Client: The target is the tRNA(fMet)-specific endonuclease VapC from Methanosarcinales.

Target sequence: MKLDDFNLSENIFIDANIFIYVSQSEPMYGRACIDFLERVEYMEIKAITTPVVLNEVSYKLLIAKAGELLDTDRFWKIHEELKDQKFIKTCYGIVEEFREYIGTLCGLRVEDVRVNDFTRSVDLGYEFGLITTDSYHVAVMERLGIKHIATNDSDFERVDFVEVWDPQYWT

Starting minibinder: SEEDELIILAQYIRRAQNGEGLSPEELEEYKRLYRKYREENRALLKALIMFIIENGISVTAEALKEWLRSR

A model of the two together, with the target as the first chain:
Amino acid sequence: MKLDDFNLSENIFIDANIFIYVSQSEPMYGRACIDFLERVEYMEIKAITTPVVLNEVSYKLLIAKAGELLDTDRFWKIHEELKDQKFIKTCYGIVEEFREYIGTLCGLRVEDVRVNDFTRSVDLGYEFGLITTDSYHVAVMERLGIKHIATNDSDFERVDFVEVWDPQYWT
Amino acid sequence: SEEDELIILAQYIRRAQNGEGLSPEELEEYKRLYRKYREENRALLKALIMFIIENGISVTAEALKEWLRSR
């Protein structure tokens, strides 16, 4: 289903790629993500995410900023340069902006992740063929009774109780 | 007043963060106040939101009034 068509009063889980597309101004998907998150900002949509999602976004933003400043996409070089405290502090500006932005999403609740979510995520990952981060999100959704996820990751379609809302824009 | 409007807005934000629902009437008031301050004084709106987040559930009306008056 298209993310632009989501208008239910039920909670929707927000996956990391939604935030990443907005933060990186992605040309194909960024507009749908901006419009969706504005509806969360105005409390027109009730949304849920977790510290696991926020940490994933923060890491990807930090790495992307470092790669931009170093003019490289080489993983080992980026991580080596981030050992320099002055350089990593410079890169953290994008993460500080993200933290401030999350605060403006007044319809967003950040739900705690629990030990039982990890235990359950192993079974769900095995059952539905999901990588560990994705199975973690599904475990939290199951515990909270959330059926809807905003993501461009079609792997969540494998989960029988999950309805995927995709930010893809077709012209 | 501006102080009264910001206290009302802060209460709506705090309730939403605690998972408390707003009535349809309260939601329309939230949207009006949020848009007003987003357009008229975005810096104050951002400072207010950050104050609520940093102090969490413990934010009282008295603490909020004191903070607003110290601005």

Consultant: All structures and effects on binding here come from computer modelling, not measurement.

Client: The first round makes A16P and R38F in the binder. What happens?

Consultant: The pair is predicted to diminish binding. Neither the starting design nor this variant docks convincingly, so contacts cannot explain the drop. The starting design remains the template, our running best.

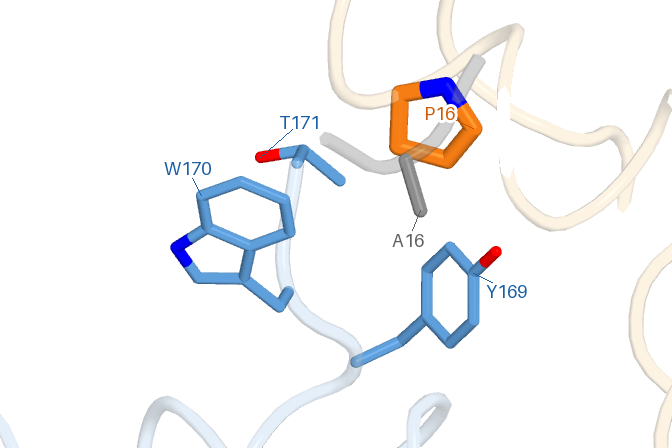
A16P near target Y169, W170 and T171, with the old binder laid onto the new pose; old side chains are gray, new ones orange and target residues blue. Only one of the repeated predictions is pictured each time, with dashes for its possible hydrogen bonds; some don't hold up in repeat predictions, and the text doesn't count them.

Client: What about Q17K, in the first helix?

Consultant: It is predicted to boost binding greatly. With Q17 there was no reliable pose; now K17 lies against target C106 and hydrogen-bonds to the backbone of target L105 and L108. A helix ends here in the target, and lysine's long, positively charged side chain probably suits the exposed carbonyl oxygens. This becomes the template.

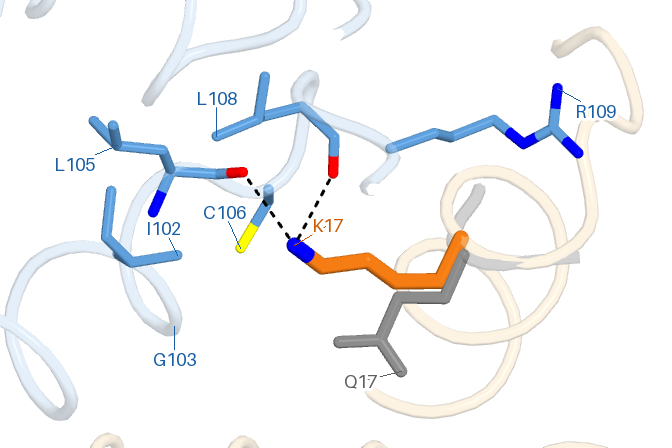
Q17K beside target I102, G103, L105, C106, L108 and R109.

Client: And K17E with L27M?

Consultant: That variant ranks far lower and has no dependable pose. Glutamate cannot donate the hydrogen bonds K17 made to the target backbone, which is a likely cause. But L27, which rested on target M43, changes too, so the blame cannot be divided.

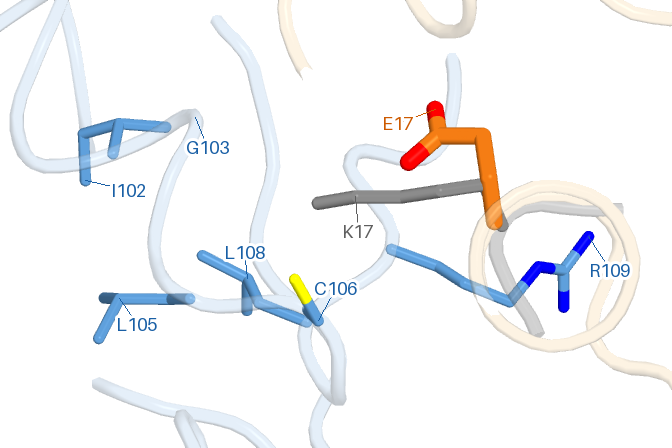
K17E laid onto the earlier pose, with target I102, G103, L105, C106, L108 and R109.

Client: How do K17Y, L27Y and Y30H fare together?

Consultant: They are expected to reduce affinity sharply, and the docking becomes uncertain. Besides altering the K17 and L27 contacts, they remove Y30, which hydrogen-bonded to the backbone of target E41 and lay against target Y42 and M43. Tyrosine lacks lysine's charge and histidine lacks tyrosine's reach, but no single effect is isolated.

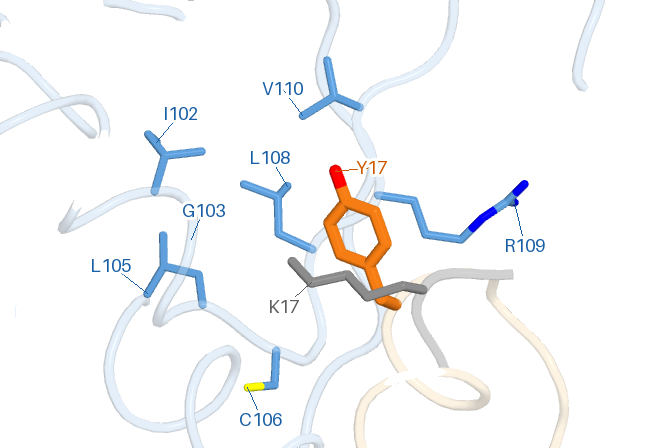
K17Y laid onto the earlier pose, with target I102, G103, L105, C106 and L108 to V110.

Client: Suppose the binder takes L27F, R38H and K46E.

Consultant: It is predicted to bind much more weakly, again without a trustworthy pose. Binder R38 formed a salt bridge with target E41, and binder K46 with target E100. Histidine is mostly neutral and glutamate would repel E100, so both pairings are probably lost. The bulkier F27 may also fit target M43 poorly.

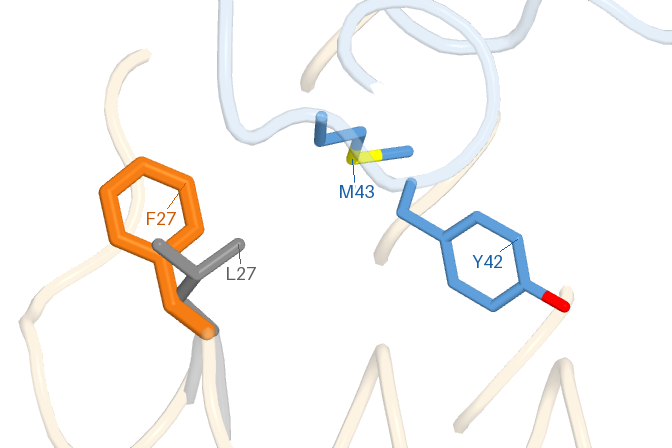
L27F laid onto the earlier pose, next to target Y42 and M43.

Client: What does I7V do?

Consultant: The variant ranks about level with the template. Neither isoleucine nor the smaller valine keeps a contact with the target from this spot in the first helix. We keep I7.

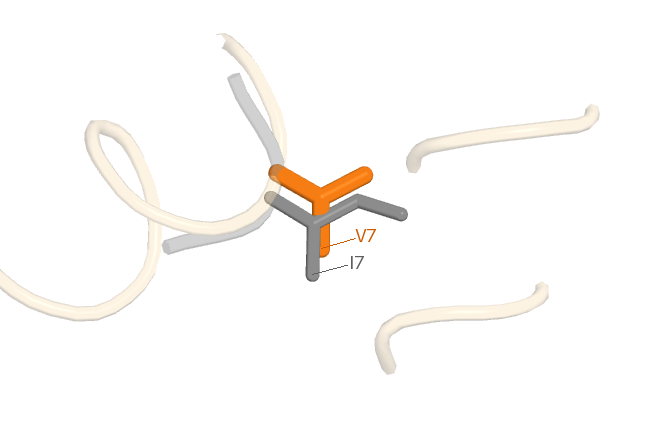
I7V, with no target residue close enough to draw.

Client: And L22G, in the loop after that helix?

Consultant: It scores below the template. L22 only grazed target M43, yet with glycine the pose becomes unreliable. So light a contact hardly explains that; perhaps leucine also steadies the binder's loop, which glycine would loosen.

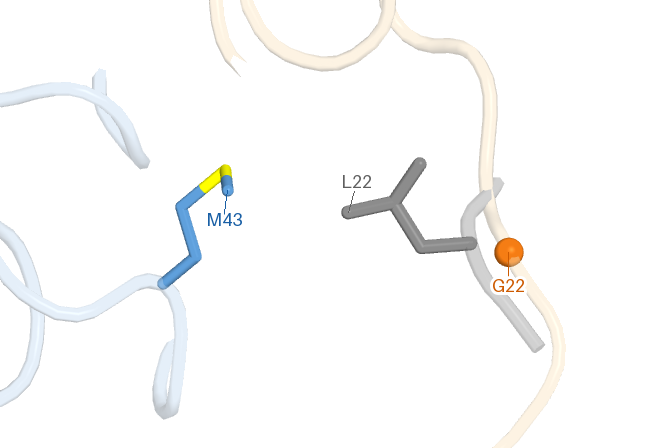
L22G beside target M43.

Client: Next is A16G, near the end of the first helix.

Consultant: This is expected to enhance affinity substantially. A16 pressed against target M43, whereas G16 just brushes target M43, C106, G107 and L108. Binder K17 trades its hydrogen bond to target L108 for bonds to the backbone of I102 and G103, and settles against G103, which binder I53 leaves. Removing the methyl group seems to let the lysine seat better. G16 joins the template.

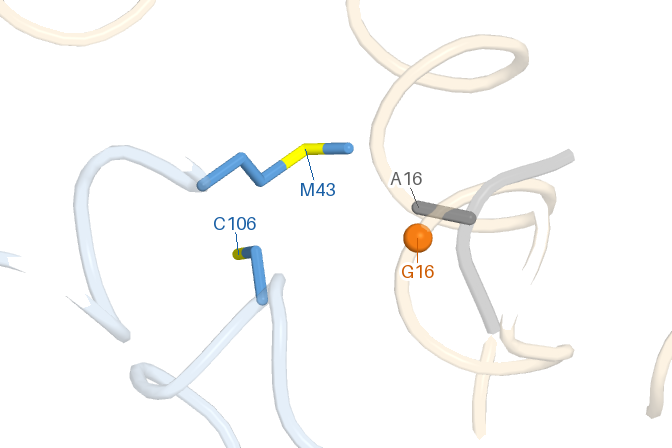
A16G with target M43 and C106.

Client: What follows from K31Y, in the second helix?

Consultant: The design is predicted to bind far more weakly. K31 lay against target Y42 and E44 and formed a salt bridge with E44; tyrosine keeps only the Y42 contact. Binder Y34 gains a hydrogen bond to the backbone of target T104, but that apparently cannot make up for the lost charge pair.

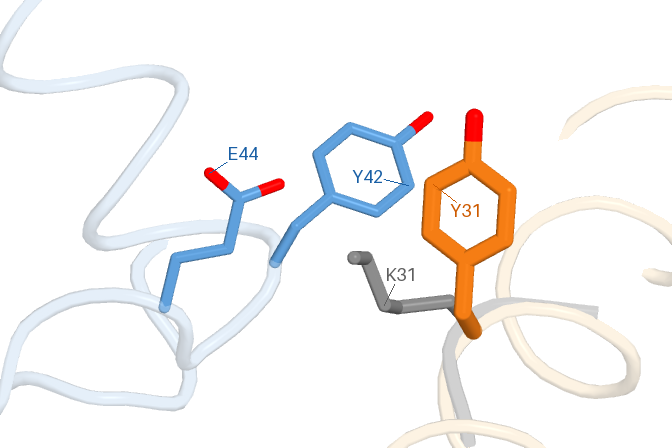
K31Y beside target Y42 and E44.

Client: How about G21D together with R38K?

Consultant: The pair ranks higher and is carried forward. G21 had no lasting target contact, while D21 reaches from the binder's loop to form a salt bridge with target K46. K38 preserves the bridge that arginine made with target E41. The added charge pair is a plausible reason for the gain, though neither mutation is tested alone.

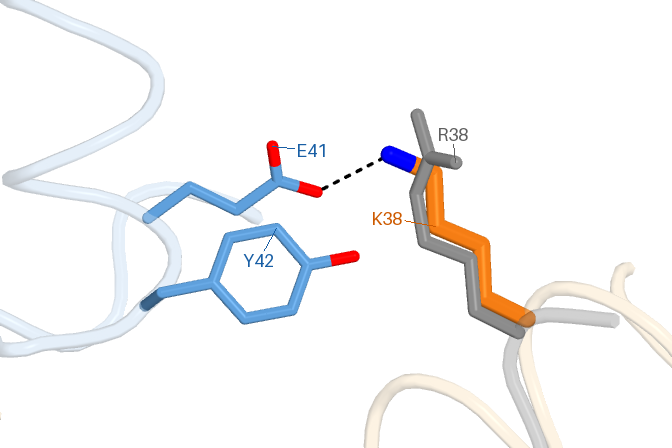
R38K with target E41 and Y42.

Client: Does D4E change anything?

Consultant: Predicted binding is essentially unchanged. The mutation lengthens an acidic side chain near the binder's N-terminus, where neither version engages the target. The template keeps D4.

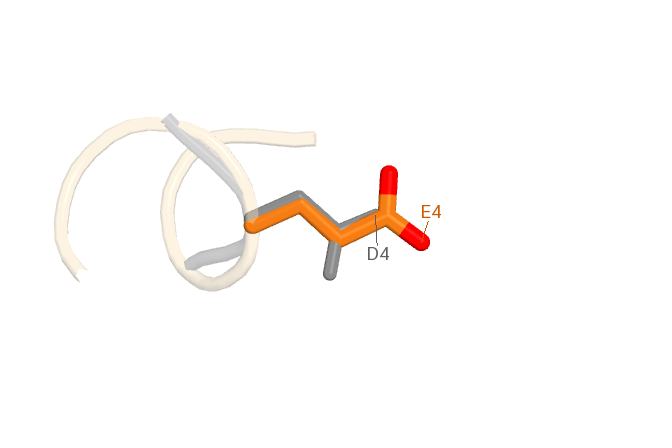
D4E, with no target residue near enough to show.

Client: What about R15M?

Consultant: It scores about the same as the template, so R15 stays. Although close in sequence to G16 and K17, this position makes no persistent target contact as arginine or methionine, which may be why its charge is dispensable.

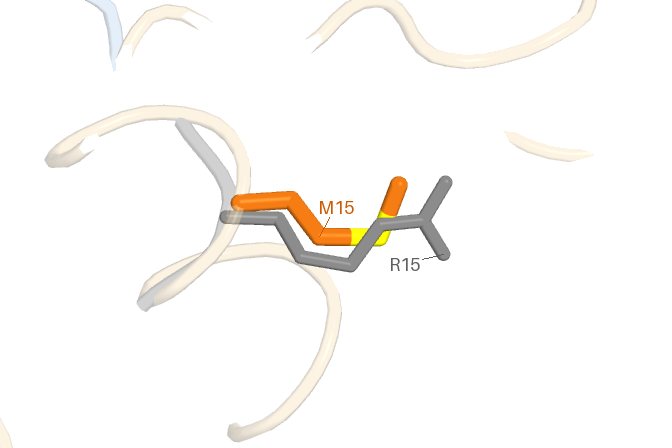
R15M, with no target residue within drawing range.

Client: And I7V again, on the current template?

Consultant: Once more the ranking hardly moves. Both side chains still lack a stable contact with the target, and valine is not adopted.

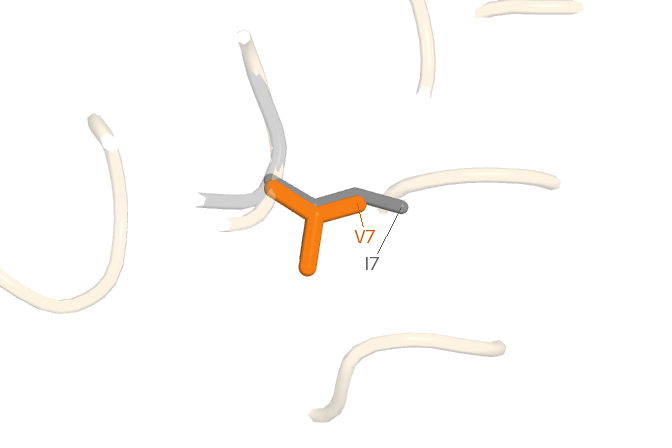
I7V on the updated template, with no target residue close enough to draw.

Client: What does S23T bring?

Consultant: It is expected to leave affinity much as it is. Threonine keeps serine's hydroxyl and adds a methyl group, but neither residue holds on to the target from this loop position. S23 stays.

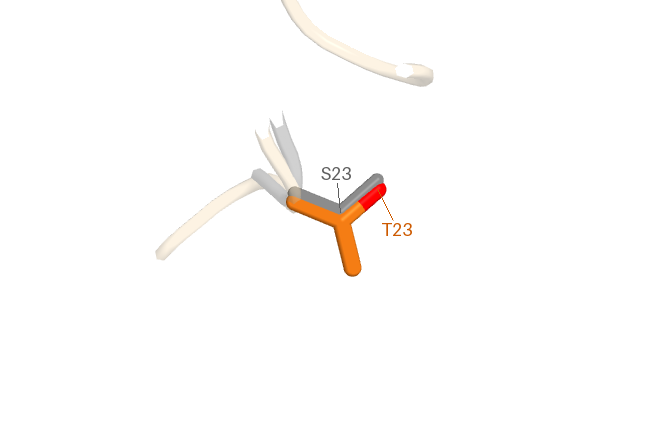
S23T, with no target residue near enough to show.

Client: And N18Q, right beside the binder's K17?

Consultant: The two designs rank about equally. N18 skimmed target R109, and Q18 makes a hydrogen bond to it involving backbone atoms. That new bond brings no evident benefit, and the contacts do not say why. We retain N18.

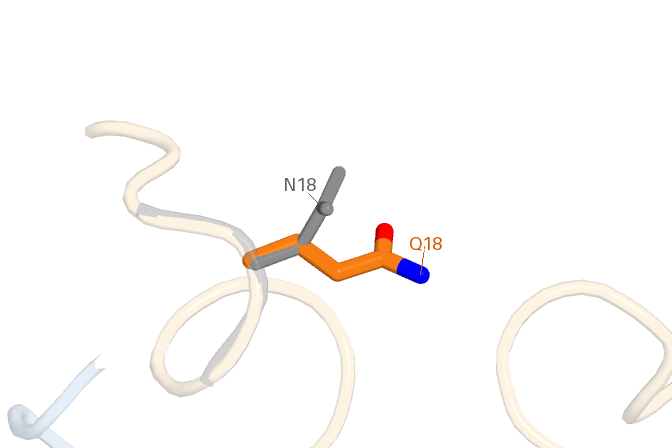
N18Q, with no target residue within drawing range.

Client: What happens with G16L?

Consultant: It is predicted to diminish binding severely. L16 rests on target M43 but gives up glycine's light contacts with target C106 and G107. Binder K17 loses its hydrogen bonds to target L105 and C106, and binder D21 its bridge to target K46. New contacts from binder Y34, R35 and M50 to target T104, E44 and E100, respectively, do not compensate. Since glycine also outranked alanine, bulk here probably pushes the binder out of its preferred seat.

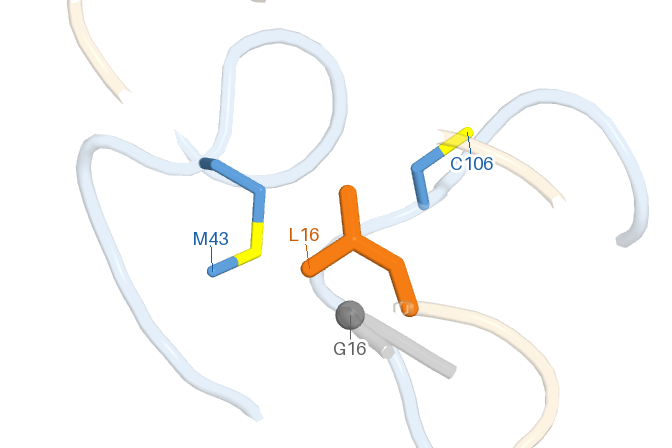
G16L beside target M43 and C106.

Client: How does the binder fare with E39K, N41K and R42W?

Consultant: Together they are predicted to boost binding, and all three enter the template. None of the old residues had a sustained target contact, and neither do the new lysines. W42, in the third helix, lays its broad ring against target T104. That packing may help, as might the greater positive charge near an acidic target surface, but this round cannot separate them.

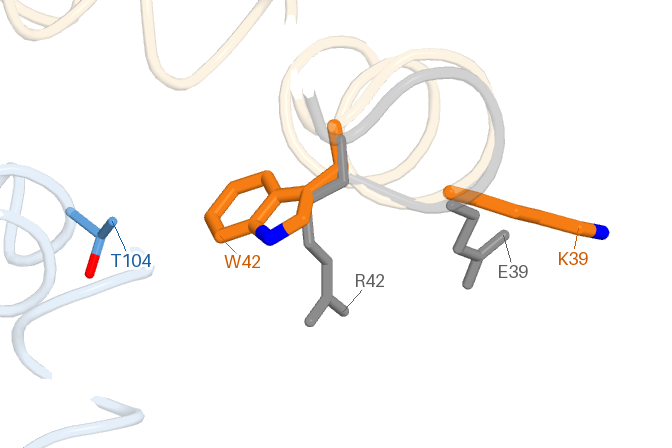
R42W and E39K, with target T104.

Client: And I13E, in the first helix?

Consultant: That scores far below the template. Glutamate still touches target C106, as isoleucine did, but binder Y30 and Y34 both lose contact with that cysteine, while binder I53 regains target G103. A charge probably disrupts the nonpolar cluster around C106, so I13 stays.

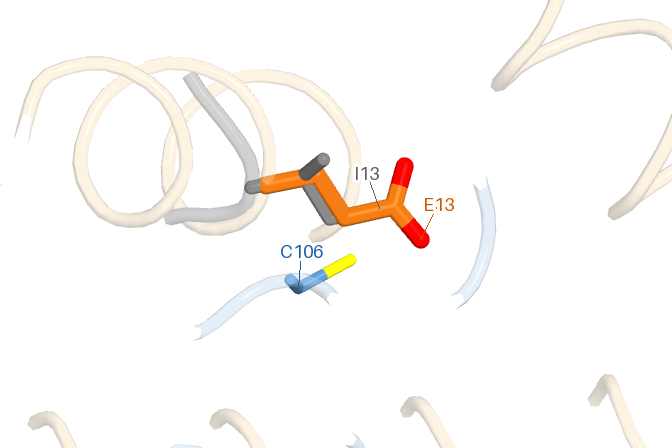
I13E next to target C106.

Client: Which design comes out best overall?

Consultant: The one carrying A16G, Q17K, G21D, R38K, E39K, N41K and R42W. It ranks far higher than the starting design and has a confidently predicted interface.

Final sequence: SEEDELIILAQYIRRGKNGEDLSPEELEEYKRLYRKYKKEKWALLKALIMFIIENGISVTAEALKEWLRSR

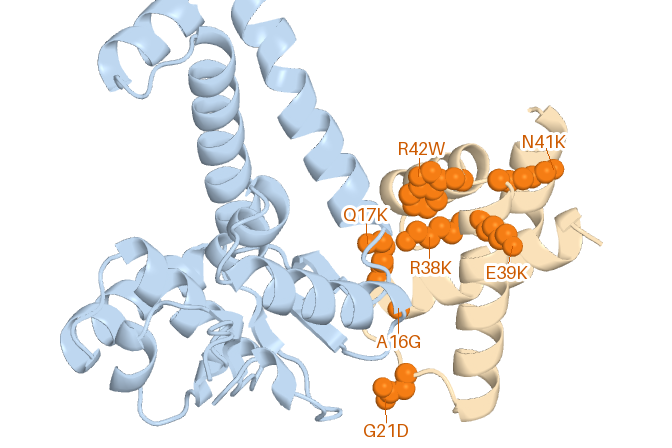
The whole final complex, with the target pale blue, the binder pale orange and side chains that differ from the start as orange spheres.

Client: So what does this target want from a binder?

Consultant: The predictions favor a lysine at binder position 17, hydrogen-bonding to the target backbone at I102, G103, L105 and C106, with glycine at 16 to leave it room. Each of those mutations gave a large predicted gain on its own.

Around them, the models favor nonpolar and aromatic packing. Binder I13, Y30 and Y34 surround target C106, while L22, L27 and Y30 cover target M43. Both tyrosines also lie against target Y42 and hydrogen-bond to target E41, and binder R35 adds packing on Y42. From the third helix, binder W42 and I49 rest on target T104, with I49 also reaching G103.

Matching charges complete the predicted interface: binder K31, K38 and K46 pair with target E44, E41 and E100, respectively, and binder D21 pairs with target K46. Of these, only K31 was changed alone, so its support is the firmest.

The predictions argue against bulk at binder position 16, an acid at 13, glycine at 22 and trading the positive charge at 31 for an aromatic ring. Replacing binder K17, L27, Y30 or K46 also looks risky, though those losses came in combinations. The substitutions tried at binder positions 4, 7, 15, 18 and 23 make little predicted difference.